Designing a nanobody against Leptospiraceae methylenetetrahydrofolate reductase

Target, methylenetetrahydrofolate reductase from Leptospiraceae: MNQILLEVIPRDVQTLLSEVSFVKNNFSQISGINIPDLLRFETRSWVAASKIQNVFPNVIPHLRAIDFDLDHCGHIIEFLQKNSISSVVVIKGDPPTDMSQKVYPTTSIKLIKKLKKEMSSLKVYAAVDQYRSGIKDEFDYIEMKIDAGADGFLTQPFFDLRLIHIFTEKLRGKEVYIGISPVTNEKSQSYWESRNRAYFPRDFQLTMDWNVQFAKEVIDYCSKNHFNMYLMPIRIPLETYLRGIFK

Starting nanobody (VHH), 126 residues: EVQLVESGGGLVQPGGSLRLSCAASGRTSGTDAMAWFRQAPGQEREFVAGIDVGTGTTLYADSVRGRFTNSRDNSKNTLYLQMNSLRAEDTAVYYCAAVEELFPGTVLDAEFYDYWGQGTLVTVSS

Backbone model:
């Protein structure tokens, strides 16, 4: 059975618990939660994961490699062990806009290696960014992450099933969470196009119905081809989106 | 819908102070961020100061850091901008903005704010 995660922003512990409990009680098709590490919030992704892991068996906090000094990162390893966090996603991370936190020359490759060395049973996922570079270059990065010990991957959101097919062809047999995000307004589309260089197909429409139908098509594809997926709803009525997909 | 109304603008001498207020009304629960932007004649809007509504964390443009203080009164749904040591280059229309869900890394970008006030003019002149 494929996993379907919901990405939930850890605004604060109380809000997080309320949203996660609502999802658990109303949408049994959501099998887990992935949690970005957003610097403008006090609640770090791994702290958030420790607070909700008794609600969902599959919780995946994001770790920003740039935030960790590999010579002095025992605290994160101890936290993961003490709280029995079994999975993480390692991303590079962007420097904070106001430079409010120290950054380190730690790459995602280096952090993946460190985590797998110190916690061999930890599942360490890596990021795929299908928009960052040429397809060949991205697959070279994927191979480097596999060599570093990555157990699987999470992608950036896709908006075109044809592009999903292209990437998943070379990812068969690997554990991959295919990302999708509903886009129902021009500002959201502008964000994905300008910040992530995301590709929107010619038949794309800024409607809930198009986005719900796309999600259903991706769910069907992932089920038939043994891929996992995650939903990244932002700037959207969450309950309406999930009901359109699952009810 | 969130409605934003600014007040407190006016004429002030260099070195003076003003306090701007932005009263928020409507559906203000669930707002991720509020911010002040300003626009001088012939220029694009620029970020001045922002606040994460949930944590109270504030961010400042380099040009105002140490002179301006951004704060929020949650009980009144009001954002304040205390402007001290005002300079001629601070002359602008000041806008309050809010957004329910802010995309990561876009706090400085006016494009990604959904709700805007009408603006209040601040003139710094002798």
């Amino acid at each position: 059975m494929n996993q379907i995660l919901l990405e939930v922003i850890p605004r604060d512990v109380q809000t997080l618990l309320s949203e996660v409990s609502f999802v658990k009680n109303n949408f049994s098709q959501i099998s887990g939660i992935n949690i970005p590490d957003l610097l403008r919030f006090e609640t770090r992704s791994w702290v958030a994961a420790s607070k909700i892991q008794n609600v969902f068996p599959n919780v995946i906090p994001h770790l920003r490699a740039i935030d960790f000094d590999l010579d002095h990162c025992g605290h994160i390893i101890e936290f993961l062990q003490k709280n029995s966090i079994s999975s993480v996603v390692v991303i590079k991370g962007d420097p904070p806009t106001d430079m409010s936190q120290k950054v380190y020359p730690t790459t995602s490759i280096k952090l993946i290696k460190k985590l797998k060395k110190e916690m061999s049973s930890l599942k360490v996922y890596a990021a795929v960014d299908q928009y960052r570079s040429g397809i060949k270059d991205e697959f070279d990065y994927i191979e480097m992450k596999i060599d570093a010990g990555a157990d699987g991957f999470l992608t950036q959101p896709f908006f075109d099933l044809r592009l999903i097919h292209i990437f998943t062809e070379k990812l068969r047999g690997k554990e991959v969470y295919i990302g999708i995000s509903p886009v129902t307004n021009e500002k959201s589309q502008s964000y994905w196009e300008s910040r992530n260089r995301a590709y929107f197909p010619r038949d794309f429409q800024l409607t809930m119905d198009w986005n719900v139908q796309f999600a259903k098509e991706v769910i069907d594809y992932c089920s038939k081809n043994h891929f996992n997926m995650y939903l990244m709803p932002i700037r959207i009525p969450l309950e309406t989106y999930l009901r359109g997909i699952f009810k | 819908e969130v409605q934003l109304v600014e007040s407190g603008g006016g004429l002030v001498q260099p070195g003076g102070s003003l306090r701007l207020s932005c009263a928020a009304s409507g559906r203000t629960s669930g707002t991720d961020a509020m911010a002040w932007f300003r626009q001088a004649p012939g220029q694009e809007r620029e970020f001045v100061a922002g606040i994460d509504v949930g944590t109270g964390t504030t961010l400042y443009a380099d040009s105002v850091r140490g002179r301006f203080t951004n704060s929020r009164d949650n009980s009144k749904n009001t954002l304040y901008l205390q402007m001290n040591s005002l300079r001629a280059e601070d002359t602008a229309v000041y806008y309050c903005a809010a957004v329910e869900e802010l995309f990561p890394g876009t706090v400085l970008d006016a494009e990604f704010y959904d709700y805007w006030g009408q603006g209040t003019l601040v003139t710094v002149s002798s």

The site combines target loops carrying I9, R11, L38 to E42, T97, D98, I234 and R235 with a helical stretch from K187 to R195. It is rich in positive charge, which the starting binder meets with acidic residues, while its CDR3 residue F103 rests among target S188, Y191, I234 and R235.

All structures and binding effects here are computed, and none is measured. Numbering runs sequentially along each chain, without an antibody scheme. Substitutions are always in the binder, and each mutant is compared with the parent, the best design so far.

1. Here D32→W + D52→E lowers predicted binding. In the parent, D32 in CDR1 forms salt bridges with target R11 and R40, and D52 in CDR2 also pairs with R40. Tryptophan trades a charge for bulk, while glutamate keeps its charge on a longer arm. The mutant has no reliable pose, so the cause stays open.

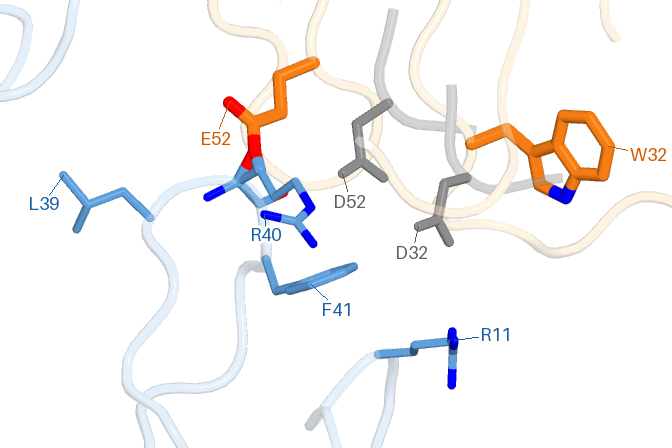
D32→W and D52→E near target R11, L39, R40 and F41, with old side chains gray, new ones orange and target residues blue. Only one of the repeated predictions is pictured each time, with dashes for its possible hydrogen bonds; the text follows the consensus of the predictions, so the two can differ.

2. The Y113→W variant shows roughly unchanged predicted binding. This CDR3 residue hydrogen-bonds to target K187 through its backbone, which a different ring could plausibly preserve. The mutant's placement is too uncertain to confirm that, and the parent stays.

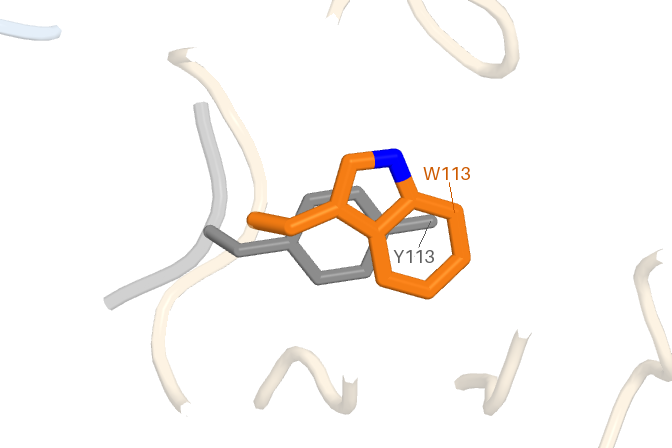
Y113→W, with no target residue near enough to be drawn.

3. E101→M + P104→E + D109→E in the binder is expected to lower affinity. All three sit in CDR3. In the parent, E101 pairs with target R11 and contacts I234 and R235, P104 leans on target L38, and D109 pairs with target R195. Losing a charge, freeing the backbone or lengthening an acid could each matter, but no dependable pose emerges to distinguish them.

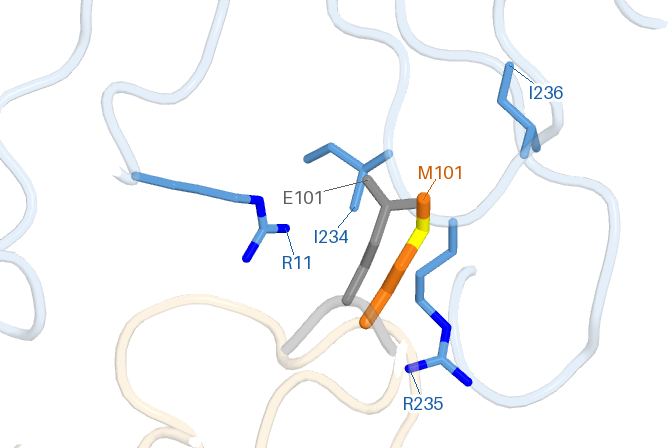
E101→M beside target R11, I234, R235 and I236.

4. Introducing V99→T + P104→W + F112→Y decreases predicted affinity. Parent V99 only grazes target R235, while P104 contacts target L38. F112 lies against target Y191, with a backbone hydrogen bond to R235. The substitutions add two hydroxyls and a large ring to CDR3, but without a trustworthy pose none can be singled out.

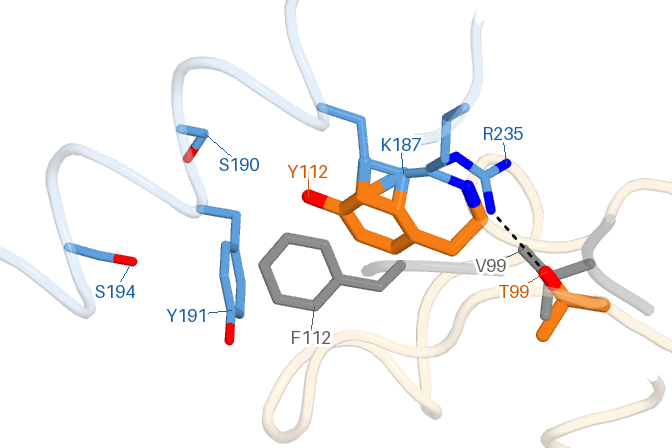
F112→Y and V99→T with target K187, S190, Y191, S194 and R235.

5. Here F103→P lowers predicted binding. The parent's phenyl ring fits against target S188, Y191, I234 and R235. Proline cannot reach as far and also constrains the backbone. The mutant's pose is unresolved, so lost packing and a distorted CDR3 are both possible explanations.

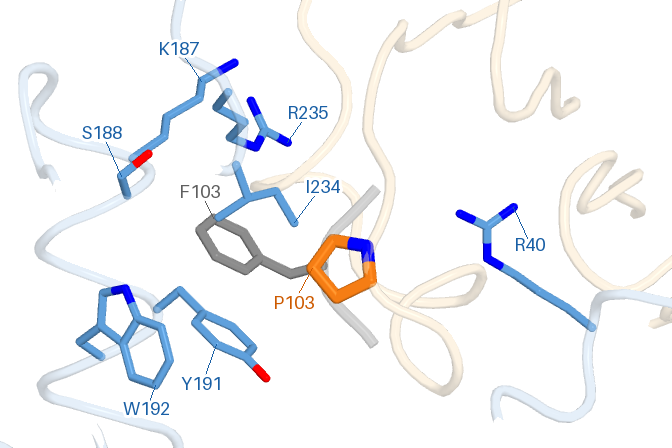
F103→P overlaid on the parent's pose, with target R40, K187, S188, Y191, W192, I234 and R235.

6. The D52→Y variant shows greatly improved predicted binding and becomes the parent. The salt bridge to target R40 gives way to tyrosine packing against that arginine. Binder L102 gains a backbone hydrogen bond to R40 and binder L59 reaches target T97, although binder E101 loses its salt bridge to R11. An aromatic ring can lie against arginine's flat charged group, which may suit this spot better than an acid does.

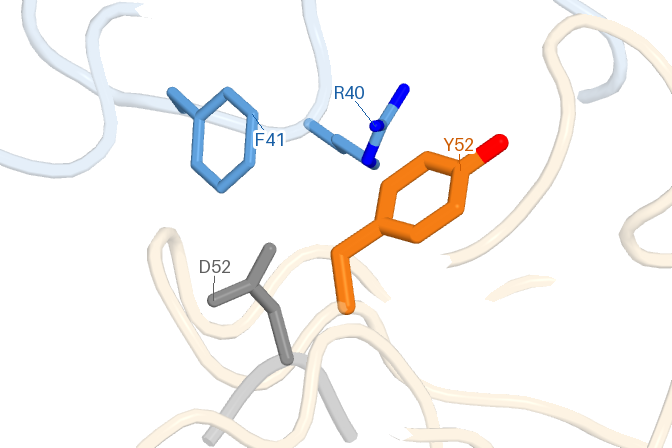
D52→Y next to target R40 and F41.

7. G30→R + E101→L + P104→E in the binder is expected to raise affinity, and all three carry forward. L101 keeps its contacts with target I234 and R235, including its backbone hydrogen bond, and adds I9. Where P104 had only a marginal contact, E104 rests on target L38 and forms a salt bridge with R40. R30 in CDR1 retains the backbone bond to target R11 but brings like charges together, and binder D32 loses its R11 salt bridge. Better hydrophobic packing and the new charge pair plausibly outweigh these costs, though the credit is shared. P104→E also appears in mutant 3, a reminder that a group's outcome does not settle each member's worth.

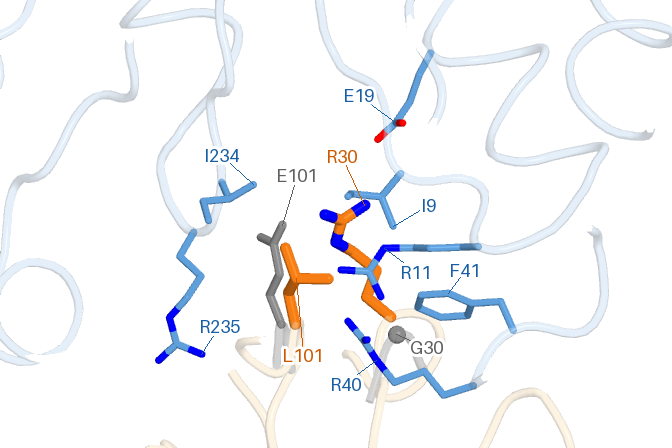
E101→L and G30→R among target I9, R11, E19, R40, F41, I234 and R235.

8. Introducing T106→D + E111→Q + F112→M sharply decreases predicted affinity. D106 gains a salt bridge to target R195, and Q111, previously peripheral, makes a backbone hydrogen bond to target K187. However, positions 106 and 112 both stop packing against target Y191, and binder G105 loses its backbone bond to R195. The new polar contacts seem a poor exchange for covering that tyrosine.

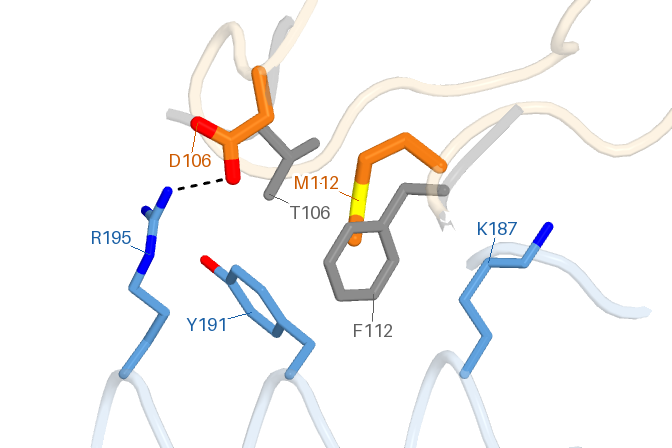
F112→M and T106→D near target K187, Y191 and R195.

9. Here T31→R + T57→R + D114→F lowers predicted binding by a wide margin. Position 31 has no lasting target contact either way. R57 in CDR2 turns simple contact with target D98 into a salt bridge and adds hydrogen bonds. F114 lies against target N185, K187 and R235 but gives up the aspartate's salt bridges to the latter two. Adding two positive charges and removing a negative one probably suits this basic site badly, despite the extra contacts.

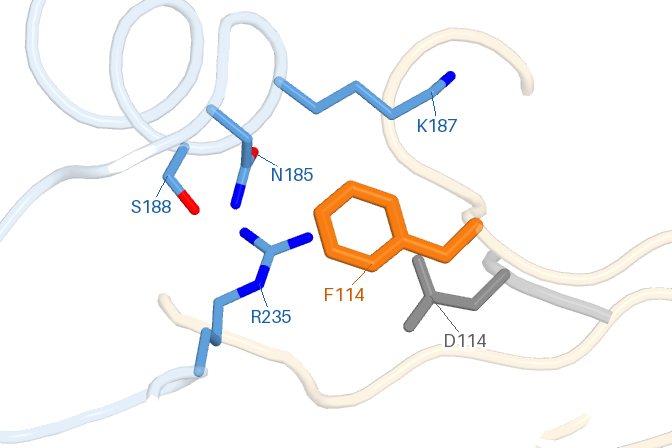
D114→F with target N185, K187, S188 and R235.

10. The R30→A + L101→V + F103→L variant shows reduced predicted binding. A30 lets go of target R11, V101 no longer reaches target I9 or I234, and L103 loses target S188. Binder D32 regains its R11 salt bridge, but all three side chains are smaller and likely fill the interface less well.

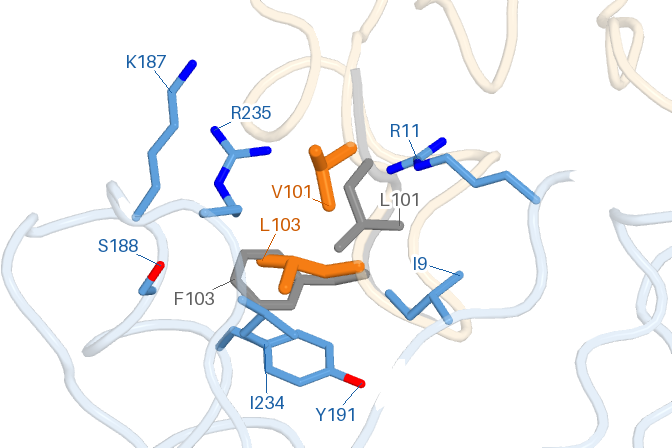
F103→L and L101→V among target I9, R11, K187, S188, Y191, I234 and R235.

11. L102→F in the binder is expected to lower affinity. Leucine sits against target R40 and bonds to it through the backbone, whereas phenylalanine lies against target Y191, W192, I234 and R235. The backbone bonds from binder R30 to R11 and binder L101 to R235 also disappear, though new salt bridges to R11 form. The larger ring seems to rearrange CDR3 at the expense of its hold on R40.

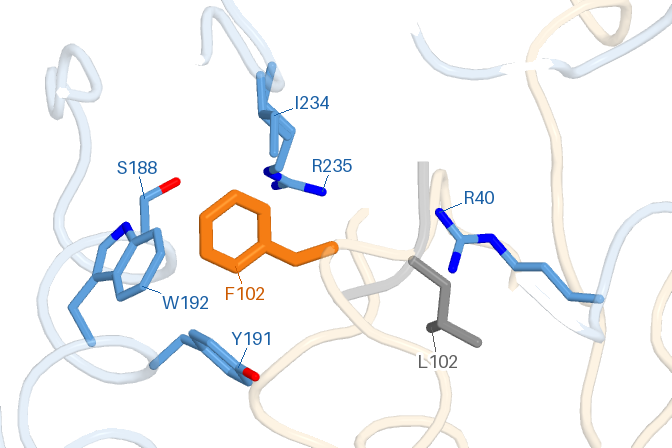
L102→F with target R40, S188, Y191, W192, I234 and R235.

12. Introducing V99→I + Y113→W increases predicted affinity, giving a new parent. I99 makes no persistent target contact, and W113 keeps the same backbone bond to target K187, so their own contacts do not explain the gain. Nearby, binder L102 and E104 gain backbone bonds to target R235 and Y191, and binder F103 shifts from I234 toward K187, while binder D114 loses R235. CDR3 may be settling differently. Y113→W alone was about neutral, but on an earlier parent, so I99 cannot take sole credit.

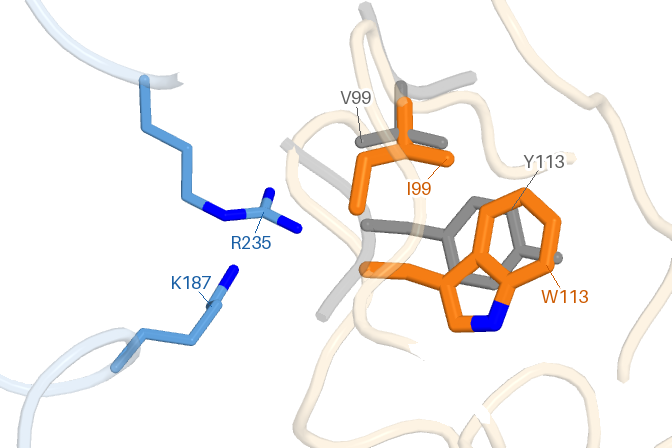
Y113→W and V99→I with target K187 and R235.

13. Here L101→V lowers predicted binding steeply. Leucine touches target I9, F41, I234 and R235, while valine keeps only R235, including the backbone bond. Binder L102 also loses its bond to R235. This isolates one substitution from mutant 10 and suggests that the hydrophobic patch needs leucine's reach.

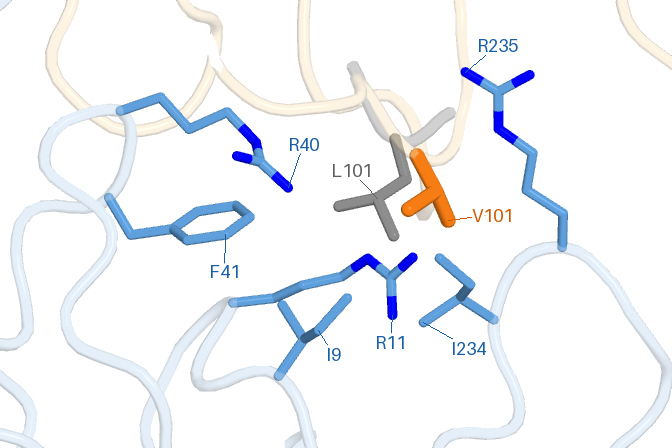
L101→V beside target I9, R11, R40, F41, I234 and R235.

14. The G54→A + L102→R + L108→M variant shows greatly reduced predicted binding. In the parent, G54 in CDR2 skims target R40 and E42, L102 bonds through its backbone to both R40 and R235, and L108 rests on target T97. An arginine between two target arginines could well be repelled, but with three substitutions and no credible pose, that remains a guess.

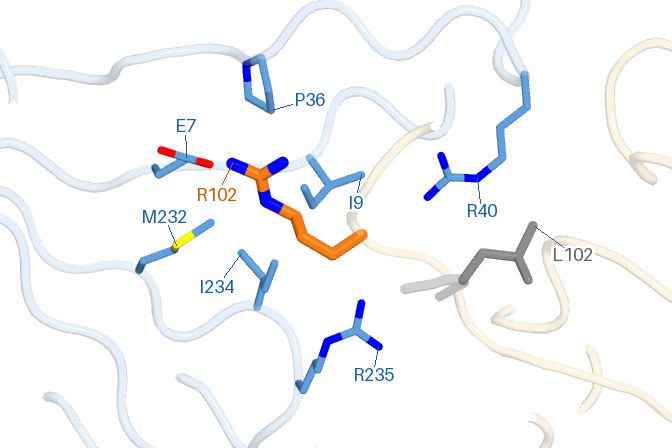
L102→R overlaid on the parent's pose, with target E7, I9, P36, R40, M232, I234 and R235.

15. E100→Q + G105→D + D114→W in the binder is expected to lower affinity severely. Parent E100 and G105 make backbone hydrogen bonds to target R11 and R195 respectively, and D114 pairs with target K187. That salt bridge becomes impossible, and replacing glycine may strain the loop. The mutant cannot be placed with confidence, so both explanations are tentative.

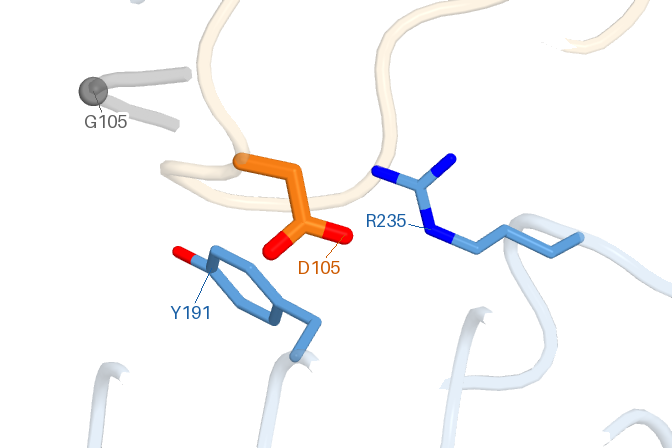
G105→D overlaid on the parent's pose, with target Y191 and R235.

The best design overall is mutant 12, which carries G30→R + D52→Y + V99→I + E101→L + P104→E + Y113→W. Its interface is modelled with confidence, and its predicted binding is far better than that of the start.

Final sequence: EVQLVESGGGLVQPGGSLRLSCAASGRTSRTDAMAWFRQAPGQEREFVAGIYVGTGTTLYADSVRGRFTNSRDNSKNTLYLQMNSLRAEDTAVYYCAAIELLFEGTVLDAEFWDYWGQGTLVTVSS

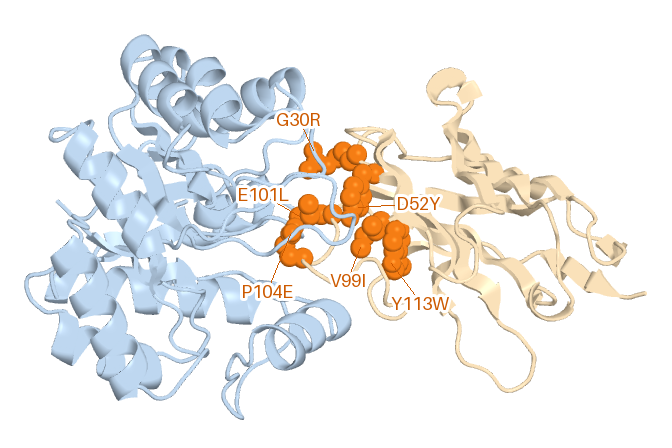
The final complex, with the target pale blue, the binder pale orange and side chains that differ from the start as orange spheres.

For this target, the predictions favor close packing among the basic residues, supported by well-placed acids. The clearest evidence, from single substitutions, supports binder Y52 against target R40, L101 reaching target I9, F41, I234 and R235, L102 beside target R40, and F103 against target Y191 and its neighbors.

Evidence from grouped substitutions is less direct. It favors keeping binder T106 and F112 over target Y191, the small G105 near target R195, and the I99 and W113 pair. The final model also retains acids at binder D32 and E104 for target R40, D109 for R195 and D114 for K187, while binder R30 pairs with target E19.

The predictions argue against shortening 101, enlarging 102 or placing proline at 103. More tentatively, they discourage swapping D114 for an aromatic residue, adding arginines without an acidic partner, and trading packing on target Y191 for another salt bridge.